The target is a DUF3575 domain-containing protein from Chitinophaga, and the binder is a nanobody.

Target sequence: MRNIFFTCLILLATSVHGQDHPATSPLSHLTIKPAIGILPWSLPVKALTSVVLEYPLKGNWVVGSHTMLASAVARNTYNIETNYSLQFSQKFGVGYSMTGPRKFIRLTLLAMGGVRRIAFKETLDYPGLEKITTKTSTTMPDVGLLVDWSLGRKRYTFNARTYLPFYPFEGYPVSTFQNISIEMGMGMRLKR

Starting nanobody: QVQLQESGGGLVQPGGSLRLSCAASGFISNTAYSSWVRQAPGEGREWVSTIRHPGGKTYYADSVEGRFTIARDNVKNTLYLLMDSLKSDDTAVYYCARIALISPYYSAAYWGQGTQVTVSS

Structure prediction before any mutation:
């Protein structure tokens, strides 16, 4: 399944980008942007790692993927202990890049859609009662906007990004605000 | 400042039904969980049911699953326990409890004063 998503992104990008010189690999236009970050309004707060794959299309259009793994890093409160709280998200999107003067700063906006898997176990501590354990494991749609700032002109960049989810339906086990991310990392365009 | 008050208890015959309600006397923001707990005469407290407010997932003790239903009305900020097919074993004082998240790092637990449910022929 991993390789299918990666392969589809590559195949789509090569078909849309058009024909290059025979010596140029399709992967030479791919940018990989690993990052670390947090979900600062998540309950409990979570640390994350993520990777963005970005590929240019015609003009300033881009396609990309955002893969994220997050885990609770803080114990909960007096009455709720988090035994574990994990999230995984795989999203794909289309967006637009805007480059500043002297091509040092680039802003990319990606409309993202995909899935998020959420698994957590919490222990409730009511005074005078035996502790109660609750578990949830579910998969939900993950739709939102990825905002990415790239600093640097050449093959290597510094990146700061945020994911802004939009969850329009009731019944989600987490709120939109809980899944806002703040992420920082490096970017590298692959060479031949 | 915040007090929970149960109501709807009473005397009912075996096989009967009751609906318990739990209202808050003040505003409690950011509720994570609400629970019903019961205590029979001469016994310790026994967990009955829990609802997680985000997502609405419900949990039941084996002794009540299929007979009791926990629900919350978000507009009225009221917790309910619908009890069907009542048995004499269900005779107890029923308490509601709530865990609220004050911040990502702090919580508070609130308890009601209880309502008596008696199942007797």
């Amino acid at each position: 399944m991993r390789n299918i998503f990666f392969t589809c992104l590559i195949l789509l990008a090569t078909s849309v980008h058009g024909q290059d010189h025979p010596a140029t690999s399709p992967l030479s236009h791919l940018t990989i942007k690993p990052a670390i970050g947090i979900l600062p309004w998540s309950l409990p707060v979570k640390a994350l790692t993520s990777v963005v794959l970005e590929y240019p299309l015609k003009g300033n259009w881009v396609v990309g993927s955002h893969t994220m793994l997050a885990s609770a890093v803080a114990r909960n409160t007096y009455n709720i202990e988090t035994n574990y709280s994990l999230q995984f998200s795989q999203k794909f999107g289309v967006g637009y890049s805007m480059t500043g003067p002297r091509k040092f700063i680039r802003l990319t906006l990606l409309a993202m859609g995909g899935v998020r898997r959420i698994a957590f176990k919490e222990t409730l501590d009511y005074p005078g009662l035996e502790k109660i354990t609750t578990k949830t494991s579910t998969t939900m749609p993950d739709v939102g906007l990825l905002v990415d700032w790239s600093l640097g002109r050449k093959r290597y960049t510094f990146n700061a990004r945020t994911y802004l989810p939009f969850y329009p339906f009731e019944g989600y086990p987490v709120s939109t605000f809980q899944n806002i991310s703040i992420e920082m990392g490096m970017g590298m365009r692959l060479k031949r | 400042q915040v007090q929970l008050q149960e109501s709807g208890g009473g005397l009912v015959q075996p096989g009967g039904s009751l609906r318990l309600s739990c209202a808050a006397s003040g505003f409690i923001s950011n509720t994570a969980y609400s629970s019903w707990v019961r205590q029979a005469p001469g016994e310790g407290r026994e967990w009955v049911s829990t609802i997680r407010h985000p997502g609405g997932k419900t949990y039941y003790a084996d002794s009540v699953e299929g007979r009791f239903t926990i629900a919350r009305d978000n507009v009225k900020n009221t917790l309910y326990l619908l009890m069907d097919s009542l048995k004499s074993d269900d005779t107890a004082v029923y308490y509601c409890a709530r865990i609220a998240l004050i911040s990502p790092y702090y919580s508070a637990a609130y308890w009601g004063q209880g309502t008596q449910v008696t199942v007797s022929s």

The site spans target strands carrying F120, E122 and T134, the loop holding Y126 and L129, and loops around L43 and N79. Numbering runs sequentially along each chain, not by an antibody scheme. All structures and binding effects here are computed predictions, and experiments might show something different.

## Candidate 1: G55Y

Binder G55, in CDR2, makes a backbone-to-backbone hydrogen bond with target Y172. With tyrosine here, predicted binding is improved, and G55Y is carried forward.

Y55 lies against target I118, F120, T136 and T138. Covering this strand surface with a ring probably outweighs the losses, which include the Y172 bond and one from binder R52 to the backbone of target P173.

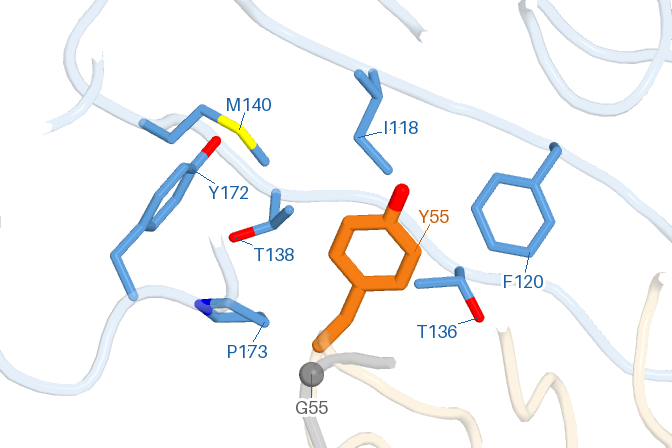
G55Y, with the old side chain gray, the new one orange and target residues blue, including I118, F120, T136 and T138. In every panel, a dashed line is a polar contact in that particular model; the text counts only contacts that most of the models share.

## Candidate 2: R52V and S107M

In CDR2, R52 rests against target F120 and forms a salt bridge with E122, while S107 in CDR3 hydrogen-bonds to the backbone of target N79. Predicted binding is far weaker with valine and methionine, and both are dropped.

The complex cannot be placed reliably, so its contacts are unknown. Valine cannot form the salt bridge and methionine lacks serine's hydroxyl; either loss could matter.

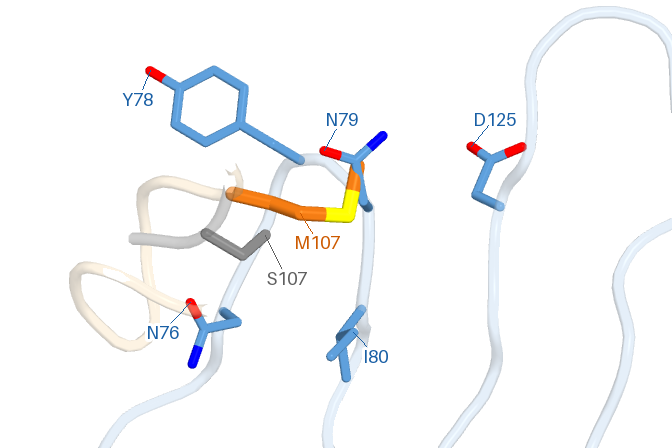
S107M, overlaid on the earlier design's pose, near target Y78, N79 and I80.

## Candidate 3: S35Y and Y105H

S35 in CDR1 hydrogen-bonds to target Y126, and Y105 in CDR3 touches target A74. Together the substitutions reduce predicted binding and are not kept.

Y35 contacts target Y126 and L129 without the hydrogen bond, H105 finds no stable partner, and the nanobody shifts. Tyrosine may be too bulky at position 35, although its effect cannot be separated from that of Y105H.

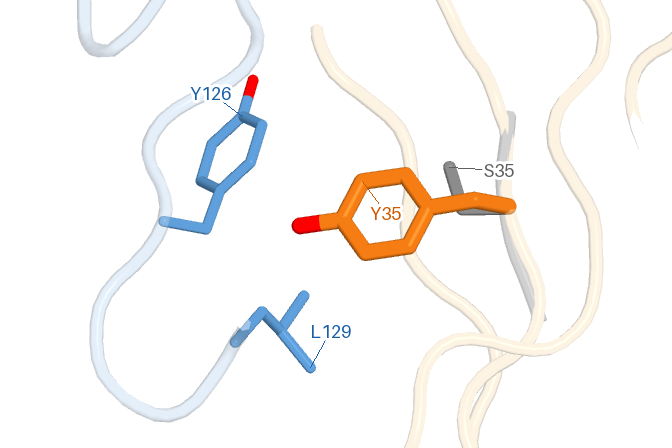
S35Y beside target Y126 and L129, with the old binder overlaid on the new pose.

## Candidate 4: Y55G and A109V

Binder Y55 covers target I118, F120, T136 and T138, while A109 in CDR3 only grazes target N79. Predicted binding is essentially unchanged, so the best design so far stands.

G55 regains its backbone bond to target Y172, and V109 reaches target N79, Y126 and P127. Since glycine alone is less favorable than tyrosine at 55, valine may be compensating for the missing ring.

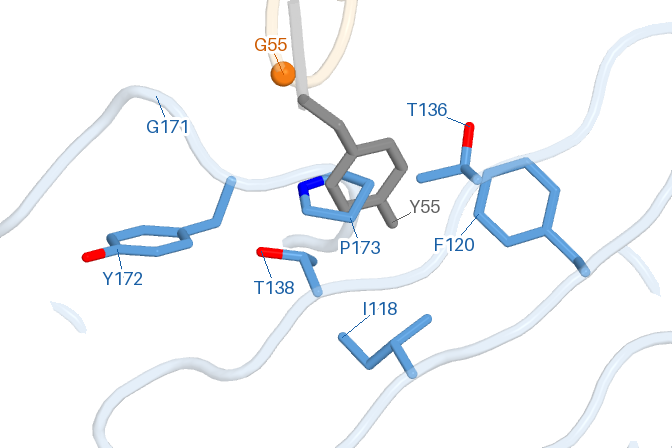
Y55G among target I118, F120, T136, T138 and Y172.

## Candidate 5: A109T

Threonine replaces binder A109, which sits at the edge of contact with target N79. Predicted binding stays about level, and alanine is retained.

T109 hydrogen-bonds to target N79 and touches Y126. The new bond may do little more than replace bonds to water.

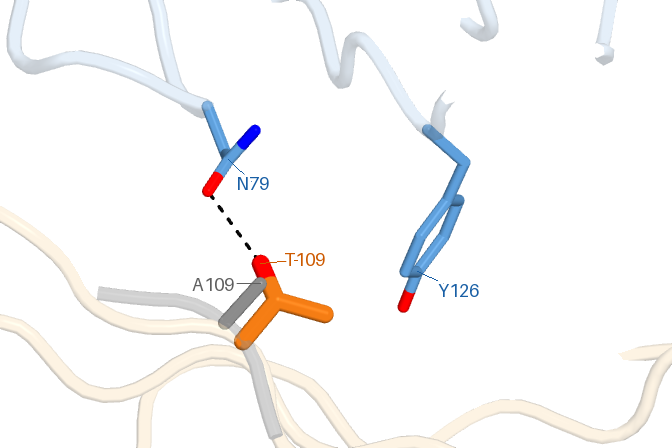
A109T with target N79 and Y126.

## Candidate 6: Y33R and P104M

Y33 in CDR1 nestles among target I80, E122, L124 and T134, hydrogen-bonding to E122 and T134. P104 in CDR3 meets target L43 and V45. The pair sharply reduces predicted binding and is discarded.

No dependable binding arrangement emerges. Arginine may suit the partly nonpolar surroundings of position 33 poorly, but removing proline could also alter the shape of CDR3.

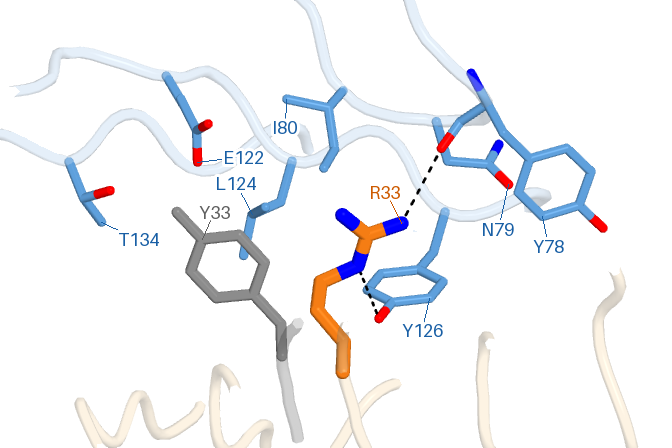
Y33R with target I80, E122, L124 and T134.

## Candidate 7: Y33F and Y59H

Binder Y33 hydrogen-bonds to target E122 and T134. Y59 in CDR2 leans on target T134 and bonds to T136 and the K135 backbone. Predicted binding is weaker when both change, so the tyrosines stay.

F33 still contacts target I80, E122 and L124, and H59 still touches target T134, but neither keeps its hydrogen bonds. Those losses are a plausible cause, with each position's share unresolved.

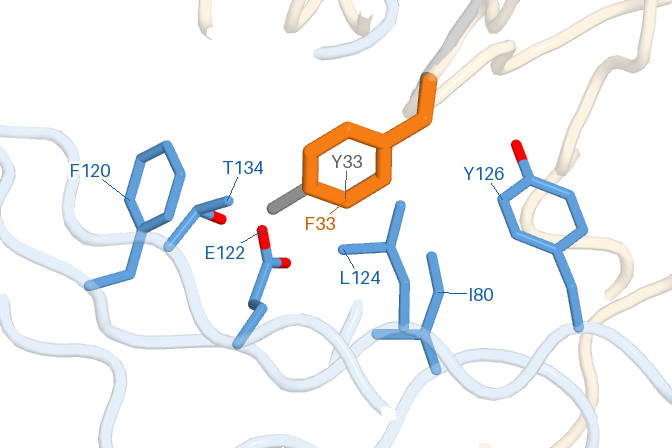
Y33F surrounded by target I80, E122, L124 and T134.

## Candidate 8: I99V and S103M

Both substitutions fall in CDR3, where I99 contacts target N79, I80 and Y126, and S103 brushes target L43. There is no clear change in predicted binding, and neither is adopted.

V99 trades target N79 for L124, and M103 reaches target W41 and L43. Binder P104 meanwhile loses target L43 and V45, so gains and losses may cancel.

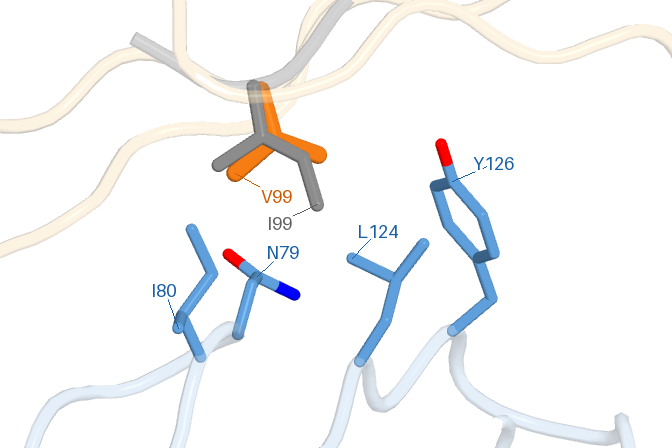
I99V with target N79, I80, L124 and Y126.

## Candidate 9: Y106G

Glycine removes the ring of Y106 in CDR3, which lies against target Y78. Predicted binding is much the same, and the best design so far keeps its tyrosine.

G106 makes no lasting contact, which suggests that the meeting of the two tyrosines contributes little.

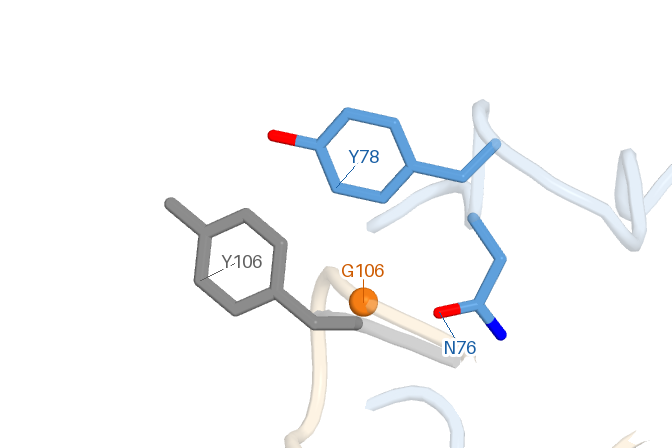
Y106G near target N76 and Y78.

## Candidate 10: K57F and S107T

K57 in CDR2 only skims target K135 and T136, while binder S107 bonds to the backbone of target N79. Predicted binding is stronger, and both substitutions join the best design so far.

F57 takes over target F120, T136 and T138 from binder Y55. T107 keeps the backbone bond, adds one to the N79 side chain, and fits against target T77 and N79. Elsewhere, binder R52 bonds to the backbone of target L43, and binder P54 meets target S175 and Q178. A ring likely suits the strand surface better than lysine, while threonine adds bulk without sacrificing the hydroxyl. Either or both could supply the gain.

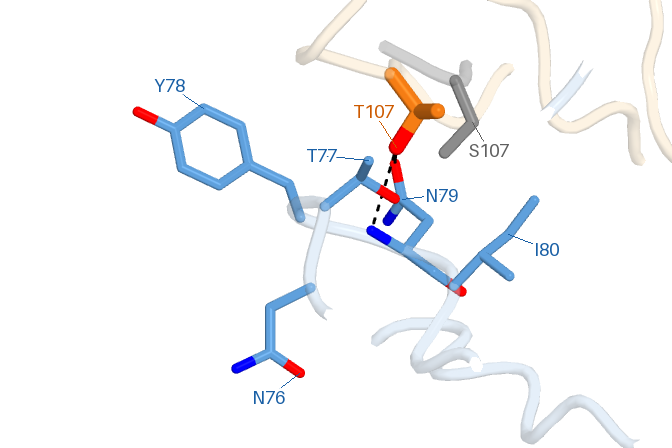
S107T beside target T77, Y78 and N79.

## Candidate 11: P104R

Binder P104 now has only marginal contact with target V45. Arginine leaves predicted binding about unchanged and is not carried forward.

R104 scarcely reaches target P40 and V45, so this position seems peripheral in the present design.

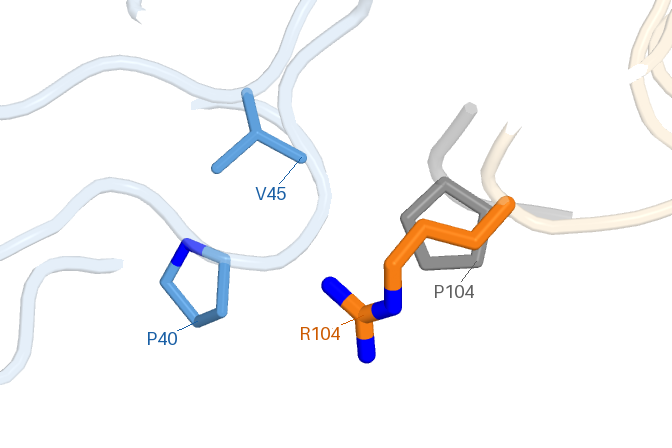
P104R with target P40 and V45.

## Candidate 12: Y33F and A109N

Binder Y33 still hydrogen-bonds to target E122 and T134, and binder A109 lightly touches target N79. Predicted binding is comparable after the two substitutions, and neither is kept.

F33 retains target I80, E122 and L124 without hydrogen bonds, while N109 bonds to target N79. Binder Y55 also gains bonds to target Q87 and S175. The hydroxyl at 33 may be dispensable here, or the new bonds may offset its loss.

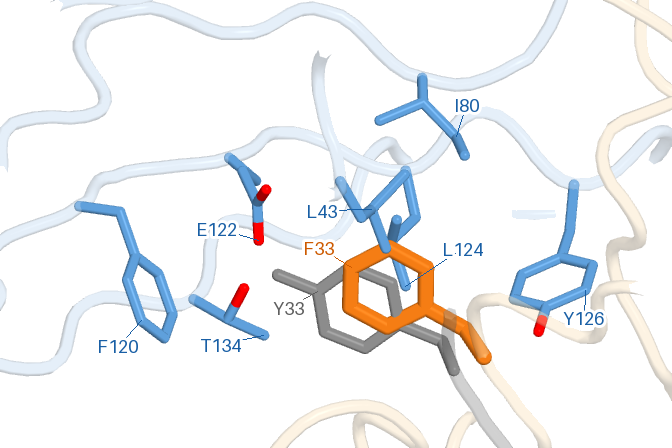
Y33F among target I80, F120, E122, L124 and T134.

## Candidate 13: R52I

Binder R52 touches target F120, bonds to the L43 backbone and pairs its charge with E122. With isoleucine, predicted binding is greatly reduced, so arginine stays.

I52 keeps only the F120 contact. This lone substitution suggests that nonpolar contact cannot replace arginine's salt bridge and hydrogen bonding, a reading that also fits valine in candidate 2.

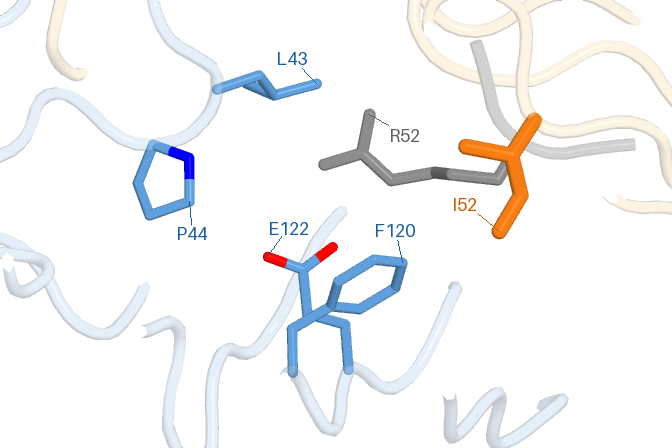
R52I with target L43, P44, F120 and E122.

## Candidate 14: R98F

R98 in CDR3 makes only glancing contact with target Y126. Phenylalanine has no appreciable effect on predicted binding and is set aside.

F98 engages Y126 just as faintly, so neither side chain appears to do much at the interface.

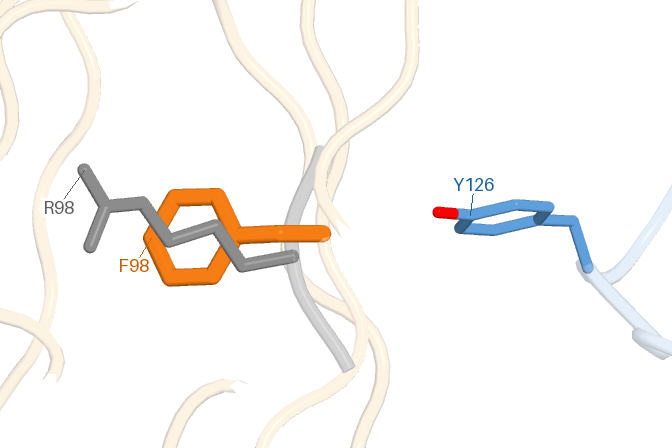
R98F near target Y126.

## Candidate 15: N30S and A108E

N30 in CDR1 grazes target L43 and F177, and A108 in CDR3 just reaches target N79. The pair improves predicted binding, and both are kept.

S30 has no persistent contact, while E108 bonds to target N79 through its own backbone. Binder P54 gains target L43, and binder Y55 gains target Q178 and a hydrogen bond to Q87. A subtle resettling may be responsible, but the contacts do not explain why these side chains help, or which matters more.

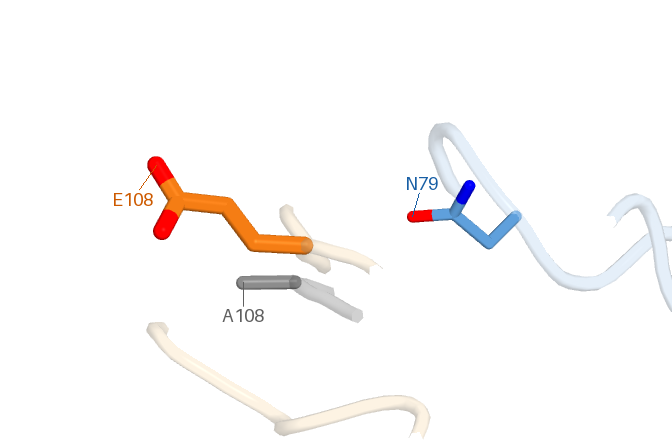
A108E beside target N79.

## The final design

Candidate 15 is the overall best. It carries N30S, G55Y, K57F, S107T and A108E, its interface is confidently modelled, and its predicted binding is far stronger than that of the starting nanobody.

Final sequence: QVQLQESGGGLVQPGGSLRLSCAASGFISSTAYSSWVRQAPGEGREWVSTIRHPYGFTYYADSVEGRFTIARDNVKNTLYLLMDSLKSDDTAVYYCARIALISPYYTEAYWGQGTQVTVSS

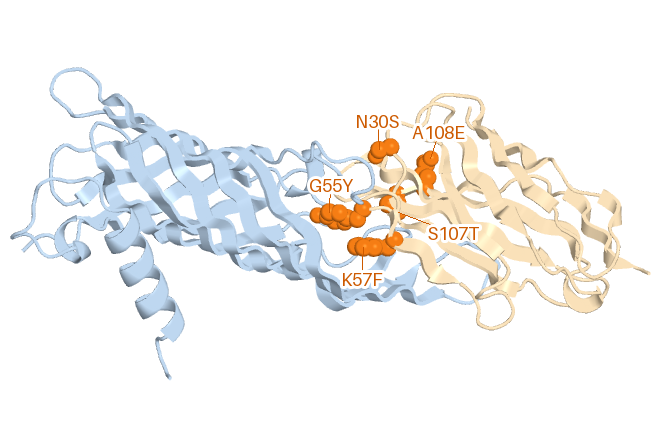
The final complex, with the target pale blue, the binder pale orange and side chains that differ from the start as orange spheres.

## What this target wants

The predictions most clearly favor arginine at binder position 52, paired with target E122. They also favor aromatic rings in CDR2: Y55 against target I118, M140 and Q178, and F57 over target F120, T136 and T138. In CDR3, a small hydroxyl-bearing threonine at 107 suits target T77 and N79. Of the retained substitutions, only G55Y helps in isolation as far as these candidates show; K57F with S107T, and N30S with A108E, are tested only as pairs.

The favored design also keeps a ring at binder 33 against target I80 and L124, tyrosine at 59 bonding to target T136, and a small serine at 35 beside target Y126. Binder positions 98, 104, 106 and 109 appear more tolerant, and extra contacts at 109 do not by themselves ensure stronger predicted binding.

The main thing to avoid is an aliphatic replacement for R52. On less certain evidence from paired substitutions, the predictions also argue against arginine at 33, a bulky ring at 35, and removing the hydrogen bonds of Y33 and Y59 together.